Q: The target is pyrimidine/purine nucleoside phosphorylase from Shewanella baltica: MSLLEQVSVSKKANIYFDGKVASRSVFFADGSKQTLGVVQPGEYEFSTSQGEIMEVISGRFEVLLPETTTWQEFNEGTQFELAANVSFKIRNTAIAEYCCSYL

The starting nanobody, numbered sequentially along its chain, is: EVQLVESGGGVVQPGRSLRLSCAASGFTISDFFMHWVRQAPGKGLEWIGNISFIGRRTYNPSLKSLVTISRDDSTNTLYLQMNSLRAEDTAIYYCARTYYNFPGMTPRDFDYWGKGTLVTVSS

Structure prediction before any mutation:
Amino acid sequence: MSLLEQVSVSKKANIYFDGKVASRSVFFADGSKQTLGVVQPGEYEFSTSQGEIMEVISGRFEVLLPETTTWQEFNEGTQFELAANVSFKIRNTAIAEYCCSYL
Amino acid sequence: EVQLVESGGGVVQPGRSLRLSCAASGFTISDFFMHWVRQAPGKGLEWIGNISFIGRRTYNPSLKSLVTISRDDSTNTLYLQMNSLRAEDTAIYYCARTYYNFPGMTPRDFDYWGKGTLVTVSS
Repeated sequence: MSLLEQVSVSKKANIYFDGKVASRSVFFADGSKQTLGVVQPGEYEFSTSQGEIMEVISGRFEVLLPETTTWQEFNEGTQFELAANVSFKIRNTAIAEYCCSYL
Repeated sequence: EVQLVESGGGVVQPGRSLRLSCAASGFTISDFFMHWVRQAPGKGLEWIGNISFIGRRTYNPSLKSLVTISRDDSTNTLYLQMNSLRAEDTAIYYCARTYYNFPGMTPRDFDYWGKGTLVTVSS
């Protein structure tokens, strides 16, 4: 069981794509932020305003990384990093979860 | 418009140190992941390591004790410091750029490459 300890959690969820993607913002004492997301089956496009680390917490995602044309698979326990100001897509065929760290 | 130009290669004796430079233009290197990759004669590409946009360094485990990656944001230049050079370190050394980073990347993941600089380690 993986736990985030000594954090503040926003009571209001972040809702995207008509509820198909929902996340909860988590704040650490040092001012850093993560979001914990639950993703229904589908295909979604995101963009970054700052660097991000995306960790797959459960299930799997296929990811179309910035400026690429081939989907890459990321299974539970794997992660990828993204530069600021890029676009990427994710897709999943079953409910999957992520943890996004903002850099 | 994006250019990466490596320099600092040459012939060096075993046991010596060498610092390579990669001058970048057309983009700000601190906005990307910047990598060093080498190719020994007749061999495939070997990833050396990278430095992230926030300055975090990651190295190929087999090389981590021999190399240090750094960058100077004021000159938009990436560096590779190599120590205790061996004959097997003879290679063309490239710098390269990515928008993302994950374990197991392949050459297709790098959107721009430099032309390379040759390092020959010879007694």

A: Every structure and every shift in binding described here is computed, and none is measured.

Q: Does the binder gain or lose affinity with isoleucine in place of Tyr99 and leucine in place of Phe102, both in CDR3?

A: It is predicted to lose a great deal. In the starting design, our baseline, Tyr99 rests against the target's Pro66, Glu67 and Val86 and shares a backbone hydrogen bond with its Ala83. Phe102 sits on a hydrophobic patch formed by target Leu65, Phe74 and Phe80. The mutant has no reliable bound structure, and the two effects cannot be separated.

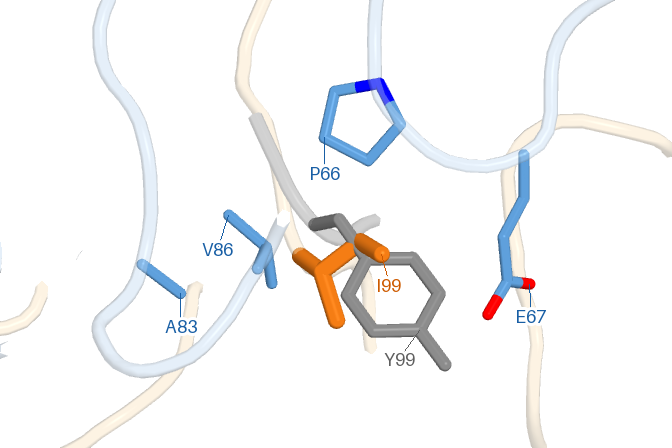
Isoleucine in place of Tyr99 near target Pro66, Glu67 and Val86, with the old side chain gray, the new one orange and target residues blue. In every panel, a dashed line is a polar contact in that particular model; the text goes by what most predictions agree on, which may be fewer bonds.

Q: How do you rate lysine in place of Asn101 with threonine in place of Phe102: positive, negative or null?

A: Strongly negative, the prediction says. Asn101 in CDR3 pairs its backbone with that of target Glu81 and also hydrogen-bonds to it separately. The mutant cannot be placed with confidence. Small, polar threonine may cover the hydrophobic patch poorly, though the lysine could also contribute.

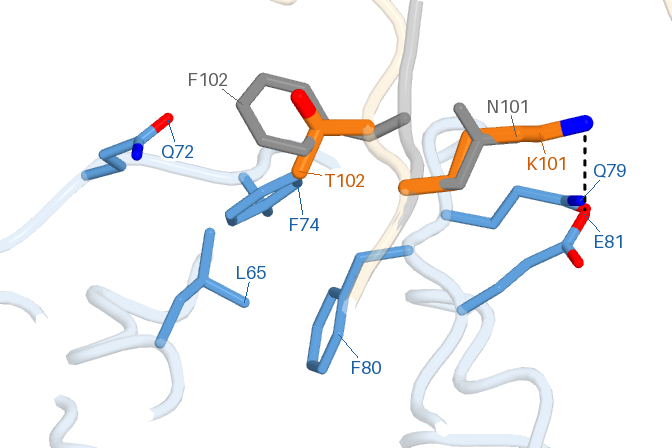
Lysine in place of Asn101 and threonine in place of Phe102, near target Phe74, Phe80 and Glu81.

Q: What is the effect of methionine in place of Tyr100 and leucine in place of Asn101?

A: Predicted affinity decreases sharply. The Tyr100 ring in CDR3 lies against a target loop, at Leu65, Pro66 and Thr68. Flexible methionine lacks that flat face, and leucine lacks asparagine's polar group, but no dependable structure shows which matters.

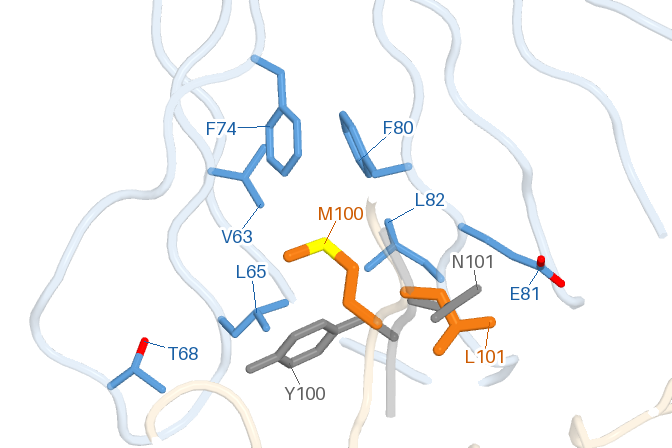
Methionine in place of Tyr100 and leucine in place of Asn101, near target Leu65, Thr68 and Glu81.

Q: Is affinity gained or lost with serine in place of Asn101 and leucine in place of Phe102?

A: Much is lost in the prediction, and the binder's position becomes uncertain. Serine shortens the side chain beside target Glu81, and leucine removes the ring against target Phe74 and Phe80. Every mutant lacking Phe102 so far fares badly, which suggests the ring matters, although each carries a second change.

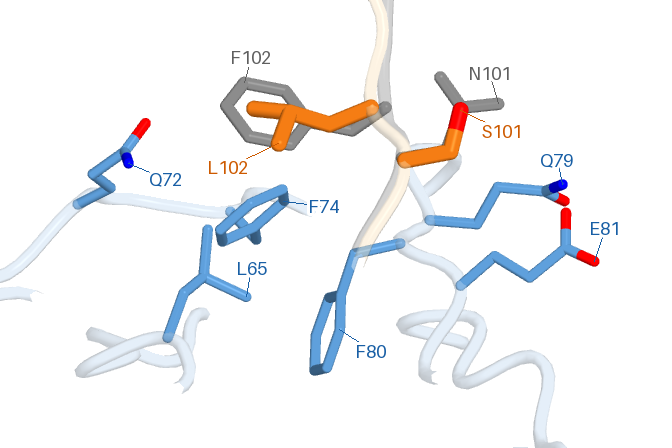
Serine in place of Asn101 and leucine in place of Phe102, near target Phe74, Phe80 and Glu81.

Q: Rate leucine in place of Phe53, in CDR2, with arginine in place of Tyr99.

A: Null, most likely: predicted binding is about the same, so the baseline stays. Phe53 touches target Gly51, Leu82 and Ala83, whereas leucine reaches only Ala83. Arginine keeps the contacts of Tyr99, perhaps through its long aliphatic stem, and binder Asp31 gains a backbone hydrogen bond with target Ala84. Position 99 appears not to need a ring.

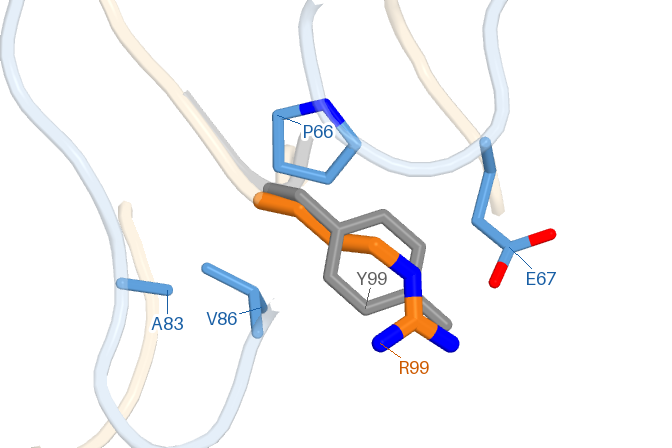
Arginine in place of Tyr99, near target Pro66, Glu67, Ala83 and Val86.

Q: Evaluate asparagine in place of Arg56 with serine in place of Asp109.

A: Computed affinity falls steeply. Arg56 in CDR2 forms a salt bridge with target Glu81, while Asp109 in CDR3 has no stable contact. The mutant yields no trustworthy complex, but losing the positive charge seems the likelier cause.

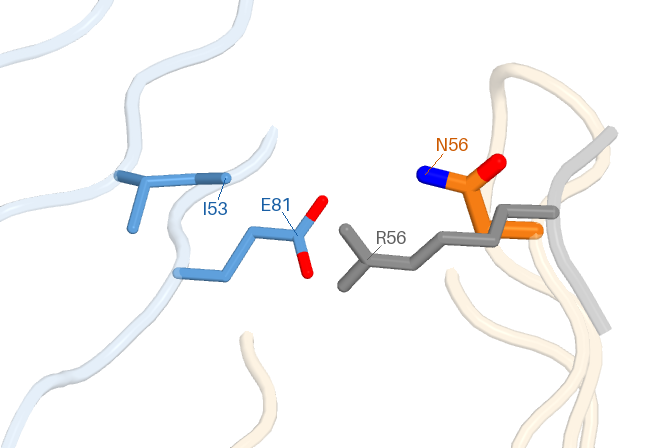
Asparagine in place of Arg56, near target Ile53 and Glu81.

Q: Does leucine in place of Phe53 with tyrosine in place of Arg56 gain or lose affinity?

A: It is predicted to lose heavily, with no well-defined binding mode. Neutral tyrosine cannot form the salt bridge to target Glu81. Since leucine at 53 is tolerated alongside arginine at 99, suspicion falls mainly on the removal of Arg56.

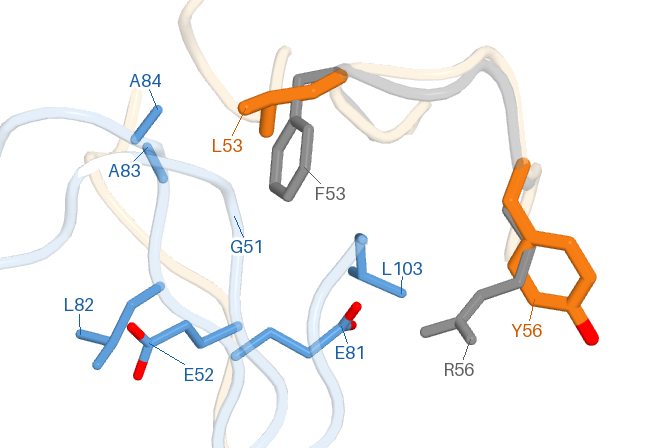
Leucine in place of Phe53 and tyrosine in place of Arg56, overlaid on the baseline's pose near target Glu81, Leu82 and Ala83.

Q: Is alanine in place of Asn101 with asparagine in place of Asp111 positive, negative or null?

A: Positive for predicted affinity, and this mutant becomes the baseline. Alanine gives up the extra hydrogen bond to target Glu81 but keeps the backbone pairing. Asp111 in CDR3 has no lasting contact, whereas asparagine hydrogen-bonds to the backbone of target Glu67, and binder Tyr112 also bonds to that glutamate. A neutral amide plausibly suits this acidic neighbor better, though this pair alone cannot assign the credit.

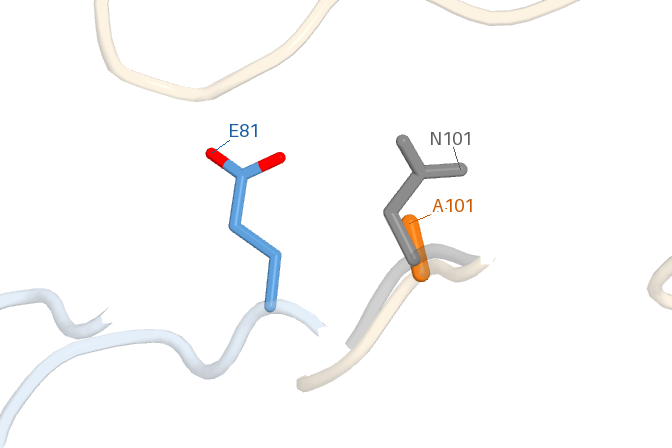
Alanine in place of Asn101, beside target Glu81.

Q: What does leucine in place of Tyr99 do to affinity?

A: Modelled affinity increases, and the change joins the baseline. Leucine keeps the packing against target Pro66, Glu67 and Val86 and the backbone bond to Ala83. Binder Arg97 now forms a salt bridge with target Glu67, which loses its bond to binder Tyr112, and binder Phe53 reaches target Glu81. The smaller side chain may let its neighbors settle more favorably.

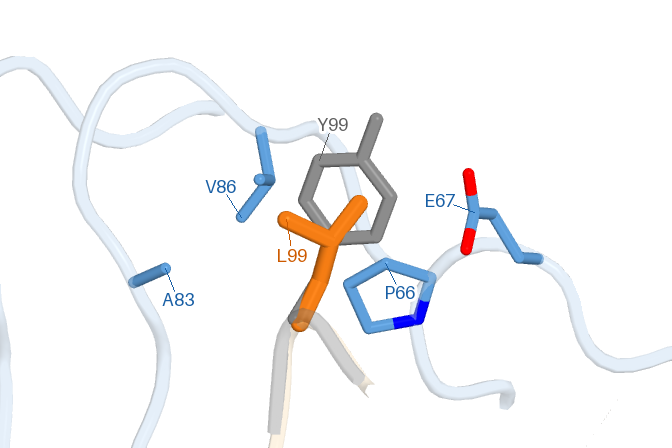
Leucine in place of Tyr99, near target Pro66, Glu67, Ala83 and Val86.

Q: Is there a gain or a loss with phenylalanine in place of Tyr100?

A: Neither is predicted, so the baseline keeps tyrosine. Both rings lie against target Leu65, Pro66 and Thr68, suggesting that the ring does the work and the hydroxyl adds little.

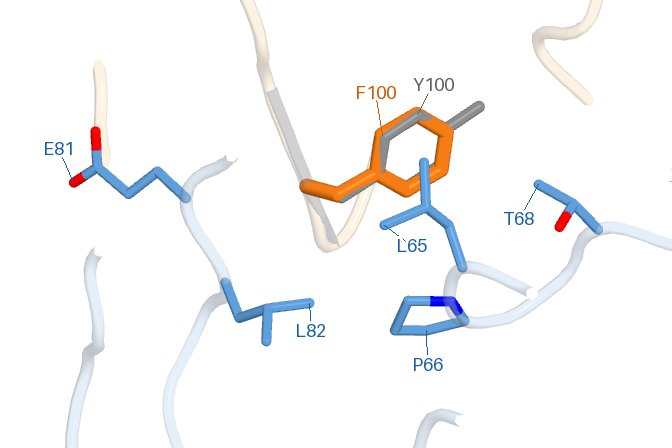
Phenylalanine in place of Tyr100, near target Leu65, Pro66 and Thr68.

Q: How would you rate leucine in place of Phe53 with aspartate in place of Arg56?

A: Strongly negative for computed affinity. In this baseline Phe53 spans target Gly51, Glu81, Leu82, Ala83 and Leu103, and leucine retains only Ala83. Aspartate loses the salt bridge to target Glu81 and probably repels that like charge. The bridge from binder Arg97 to target Glu67 also disappears.

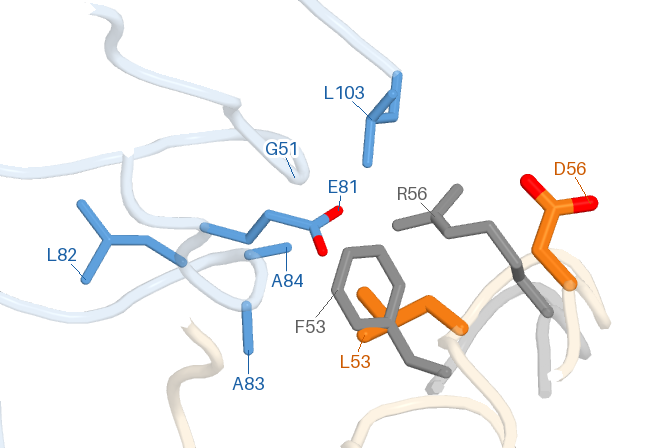
Leucine in place of Phe53 and aspartate in place of Arg56, near target Glu81, Leu82 and Ala83.

Q: Evaluate aspartate in place of Asn111, which restores the starting residue.

A: Expected affinity decreases greatly. The hydrogen bond to the backbone of target Glu67 goes, as does binder Arg97's salt bridge to it. Binder Phe53 leaves target Glu81, although binder Ile54 gains contact with target Leu103. This single change shows the value of Asn111, probably because its amide can donate a hydrogen bond without bringing negative charge near the glutamate.

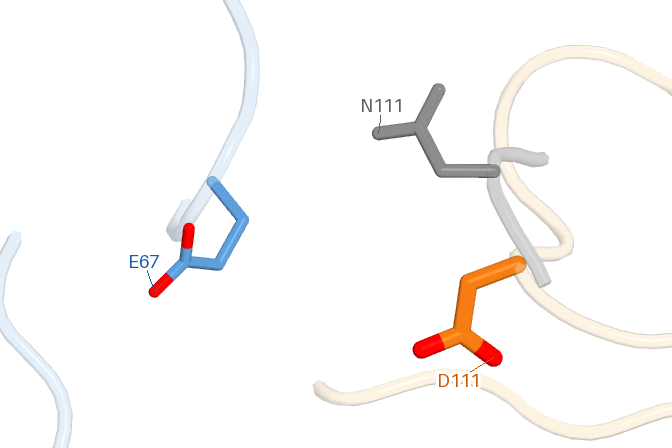
Aspartate in place of Asn111, beside target Glu67.

Q: Does the binder gain or lose with leucine in place of Phe33 and leucine in place of Ala101?

A: It loses much of its predicted affinity. Phe33 in CDR1 leans on target Glu81 and Leu82, and Ala101 pairs with the backbone of the same strand. Either change might disturb that region, but the modelled complex is too uncertain to say.

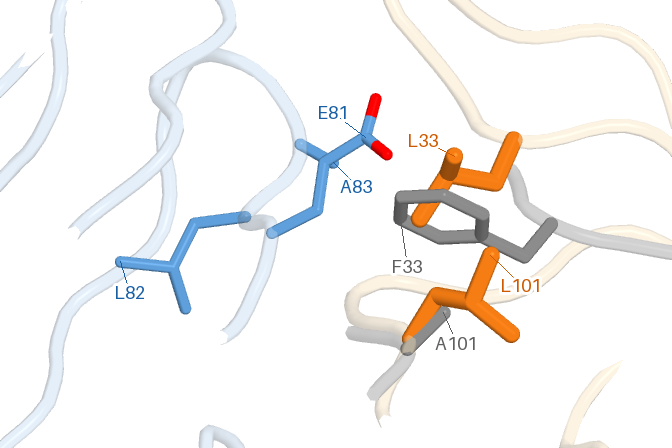
Leucines in place of Phe33 and Ala101, near target Glu81, Leu82 and Ala83.

Q: Rate leucine in place of Ala101 on its own.

A: Strongly negative, by prediction. Leucine keeps the backbone bond and adds packing against target Glu81, and binder Asn111 gains a hydrogen bond to target Glu67. However, binder Phe53 loses target Glu81 and Leu82, and binder Arg97 loses its salt bridge. Leucine seems to make its own contact at the expense of others.

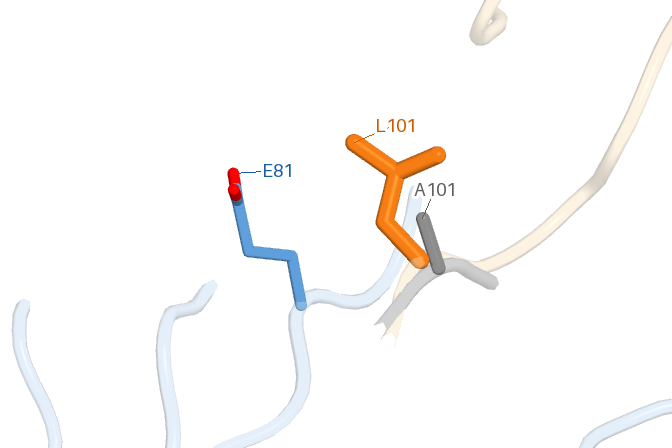
Leucine in place of Ala101, beside target Glu81.

Q: What is the effect of lysine in place of Phe53 with histidine in place of Asn111?

A: Predicted affinity decreases. Histidine preserves the bond to the backbone of target Glu67, and binder Leu99 adds packing against target Ala83, but lysine holds none of the phenylalanine's contacts. A flexible, charged side chain probably suits that largely nonpolar surface poorly, though histidine may share the blame.

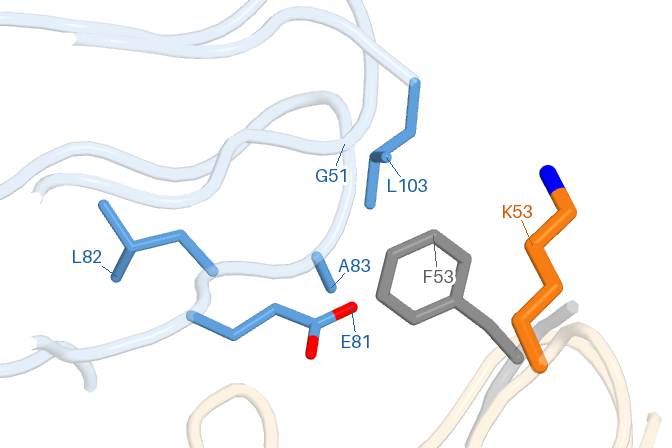
Lysine in place of Phe53, near target Gly51, Leu82, Ala83 and Leu103.

Q: Is affinity gained or lost with alanine in place of Thr28 and leucine in place of Ala101?

A: A loss is predicted. Position 28 in CDR1 makes no persistent contact with either side chain. Leucine again presses against target Glu81 while binder Phe53 loses target Glu81 and Leu82, echoing the single leucine mutant.

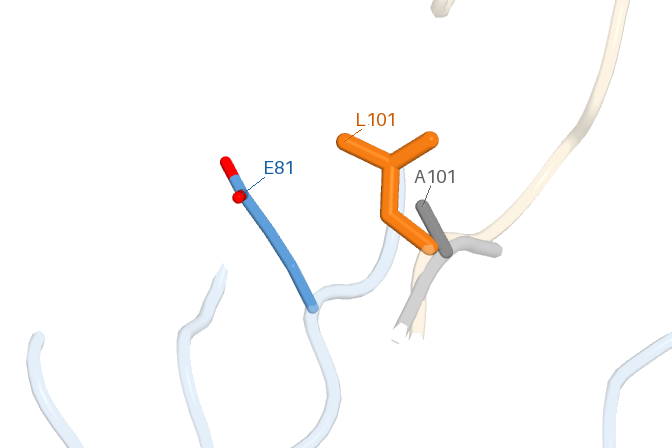
Leucine in place of Ala101, with target Glu81 alongside.

Q: Is leucine in place of Phe102 with threonine in place of Pro103 positive, negative or null?

A: Negative for modelled binding. Phe102 touches target Leu65, Gln72, Phe74 and Phe80, while leucine keeps only Phe74 and Phe80. Position 103 in CDR3 just grazes target Gln79 either way, and binder Phe53 loses target Glu81 and Leu103. Leucine probably underfills the patch, and removing proline may also loosen the loop.

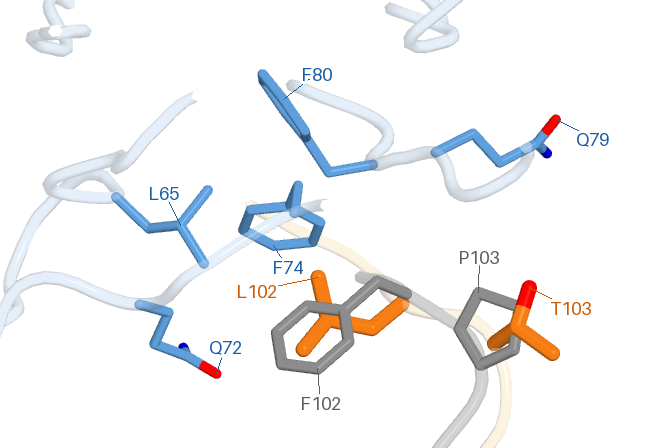
Leucine in place of Phe102 and threonine in place of Pro103, near target Leu65, Phe74, Gln79 and Phe80.

Q: Evaluate tyrosine in place of Ala101 with leucine in place of Asp109.

A: Predicted affinity increases, and both changes enter the baseline. Tyrosine keeps just the backbone bond to target Glu81, and position 109 has no stable contact before or after. Binder Ile54 gains target Leu103, while binder Phe53 loses target Glu81. These contacts do not explain the improvement, and neither change can be credited alone.

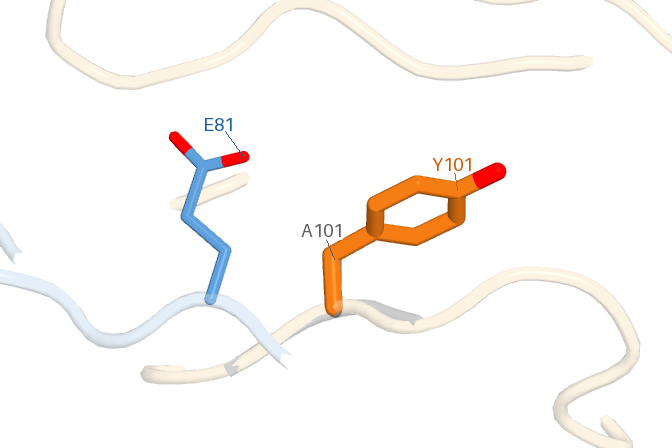
Tyrosine in place of Ala101, beside target Glu81.

Q: Which design is best overall?

A: That latest baseline, which carries leucine in place of Tyr99, tyrosine in place of Asn101, leucine in place of Asp109 and asparagine in place of Asp111. It is predicted to bind far better than the start, with a confidently modelled interface.

Its sequence is: EVQLVESGGGVVQPGRSLRLSCAASGFTISDFFMHWVRQAPGKGLEWIGNISFIGRRTYNPSLKSLVTISRDDSTNTLYLQMNSLRAEDTAIYYCARTLYYFPGMTPRLFNYWGKGTLVTVSS

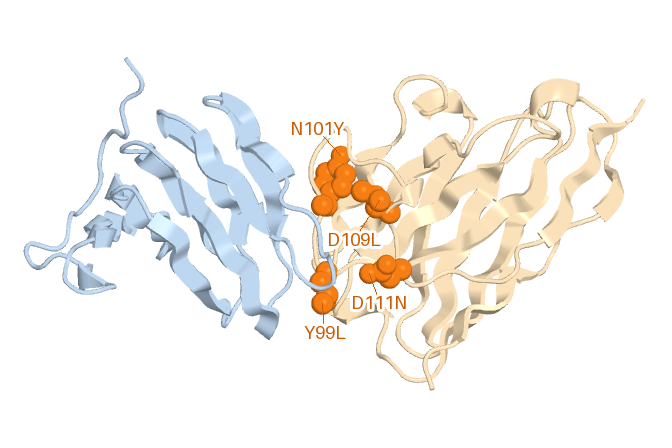
The whole final complex, with the target pale blue, the binder pale orange and side chains that differ from the start as orange spheres.

Q: What does this target want from a binder?

A: The predictions favor a partner for each of the two target glutamates at this site. Glu81 takes a salt bridge from binder Arg56 and a backbone hydrogen bond from position 101. Glu67 takes a salt bridge from binder Arg97, and its backbone takes a hydrogen bond from a neutral amide at 111.

Around these, they favor broad hydrophobic packing: phenylalanine at 102 on target Leu65, Phe74 and Phe80, tyrosine or phenylalanine at 100, and leucine over tyrosine at 99. The binder's Phe33, Phe53 and Ile54 complete the surface, although leucine at 53 is tolerated in one pairing. Both alanine and tyrosine at 101 appear in improved designs, so size alone does not decide that position.

The predictions argue most directly against aspartate at 111 and leucine at 101. On the evidence of paired changes, they also discourage replacing Arg56 with a neutral or acidic residue, putting lysine at 53, and giving up the ring at 102.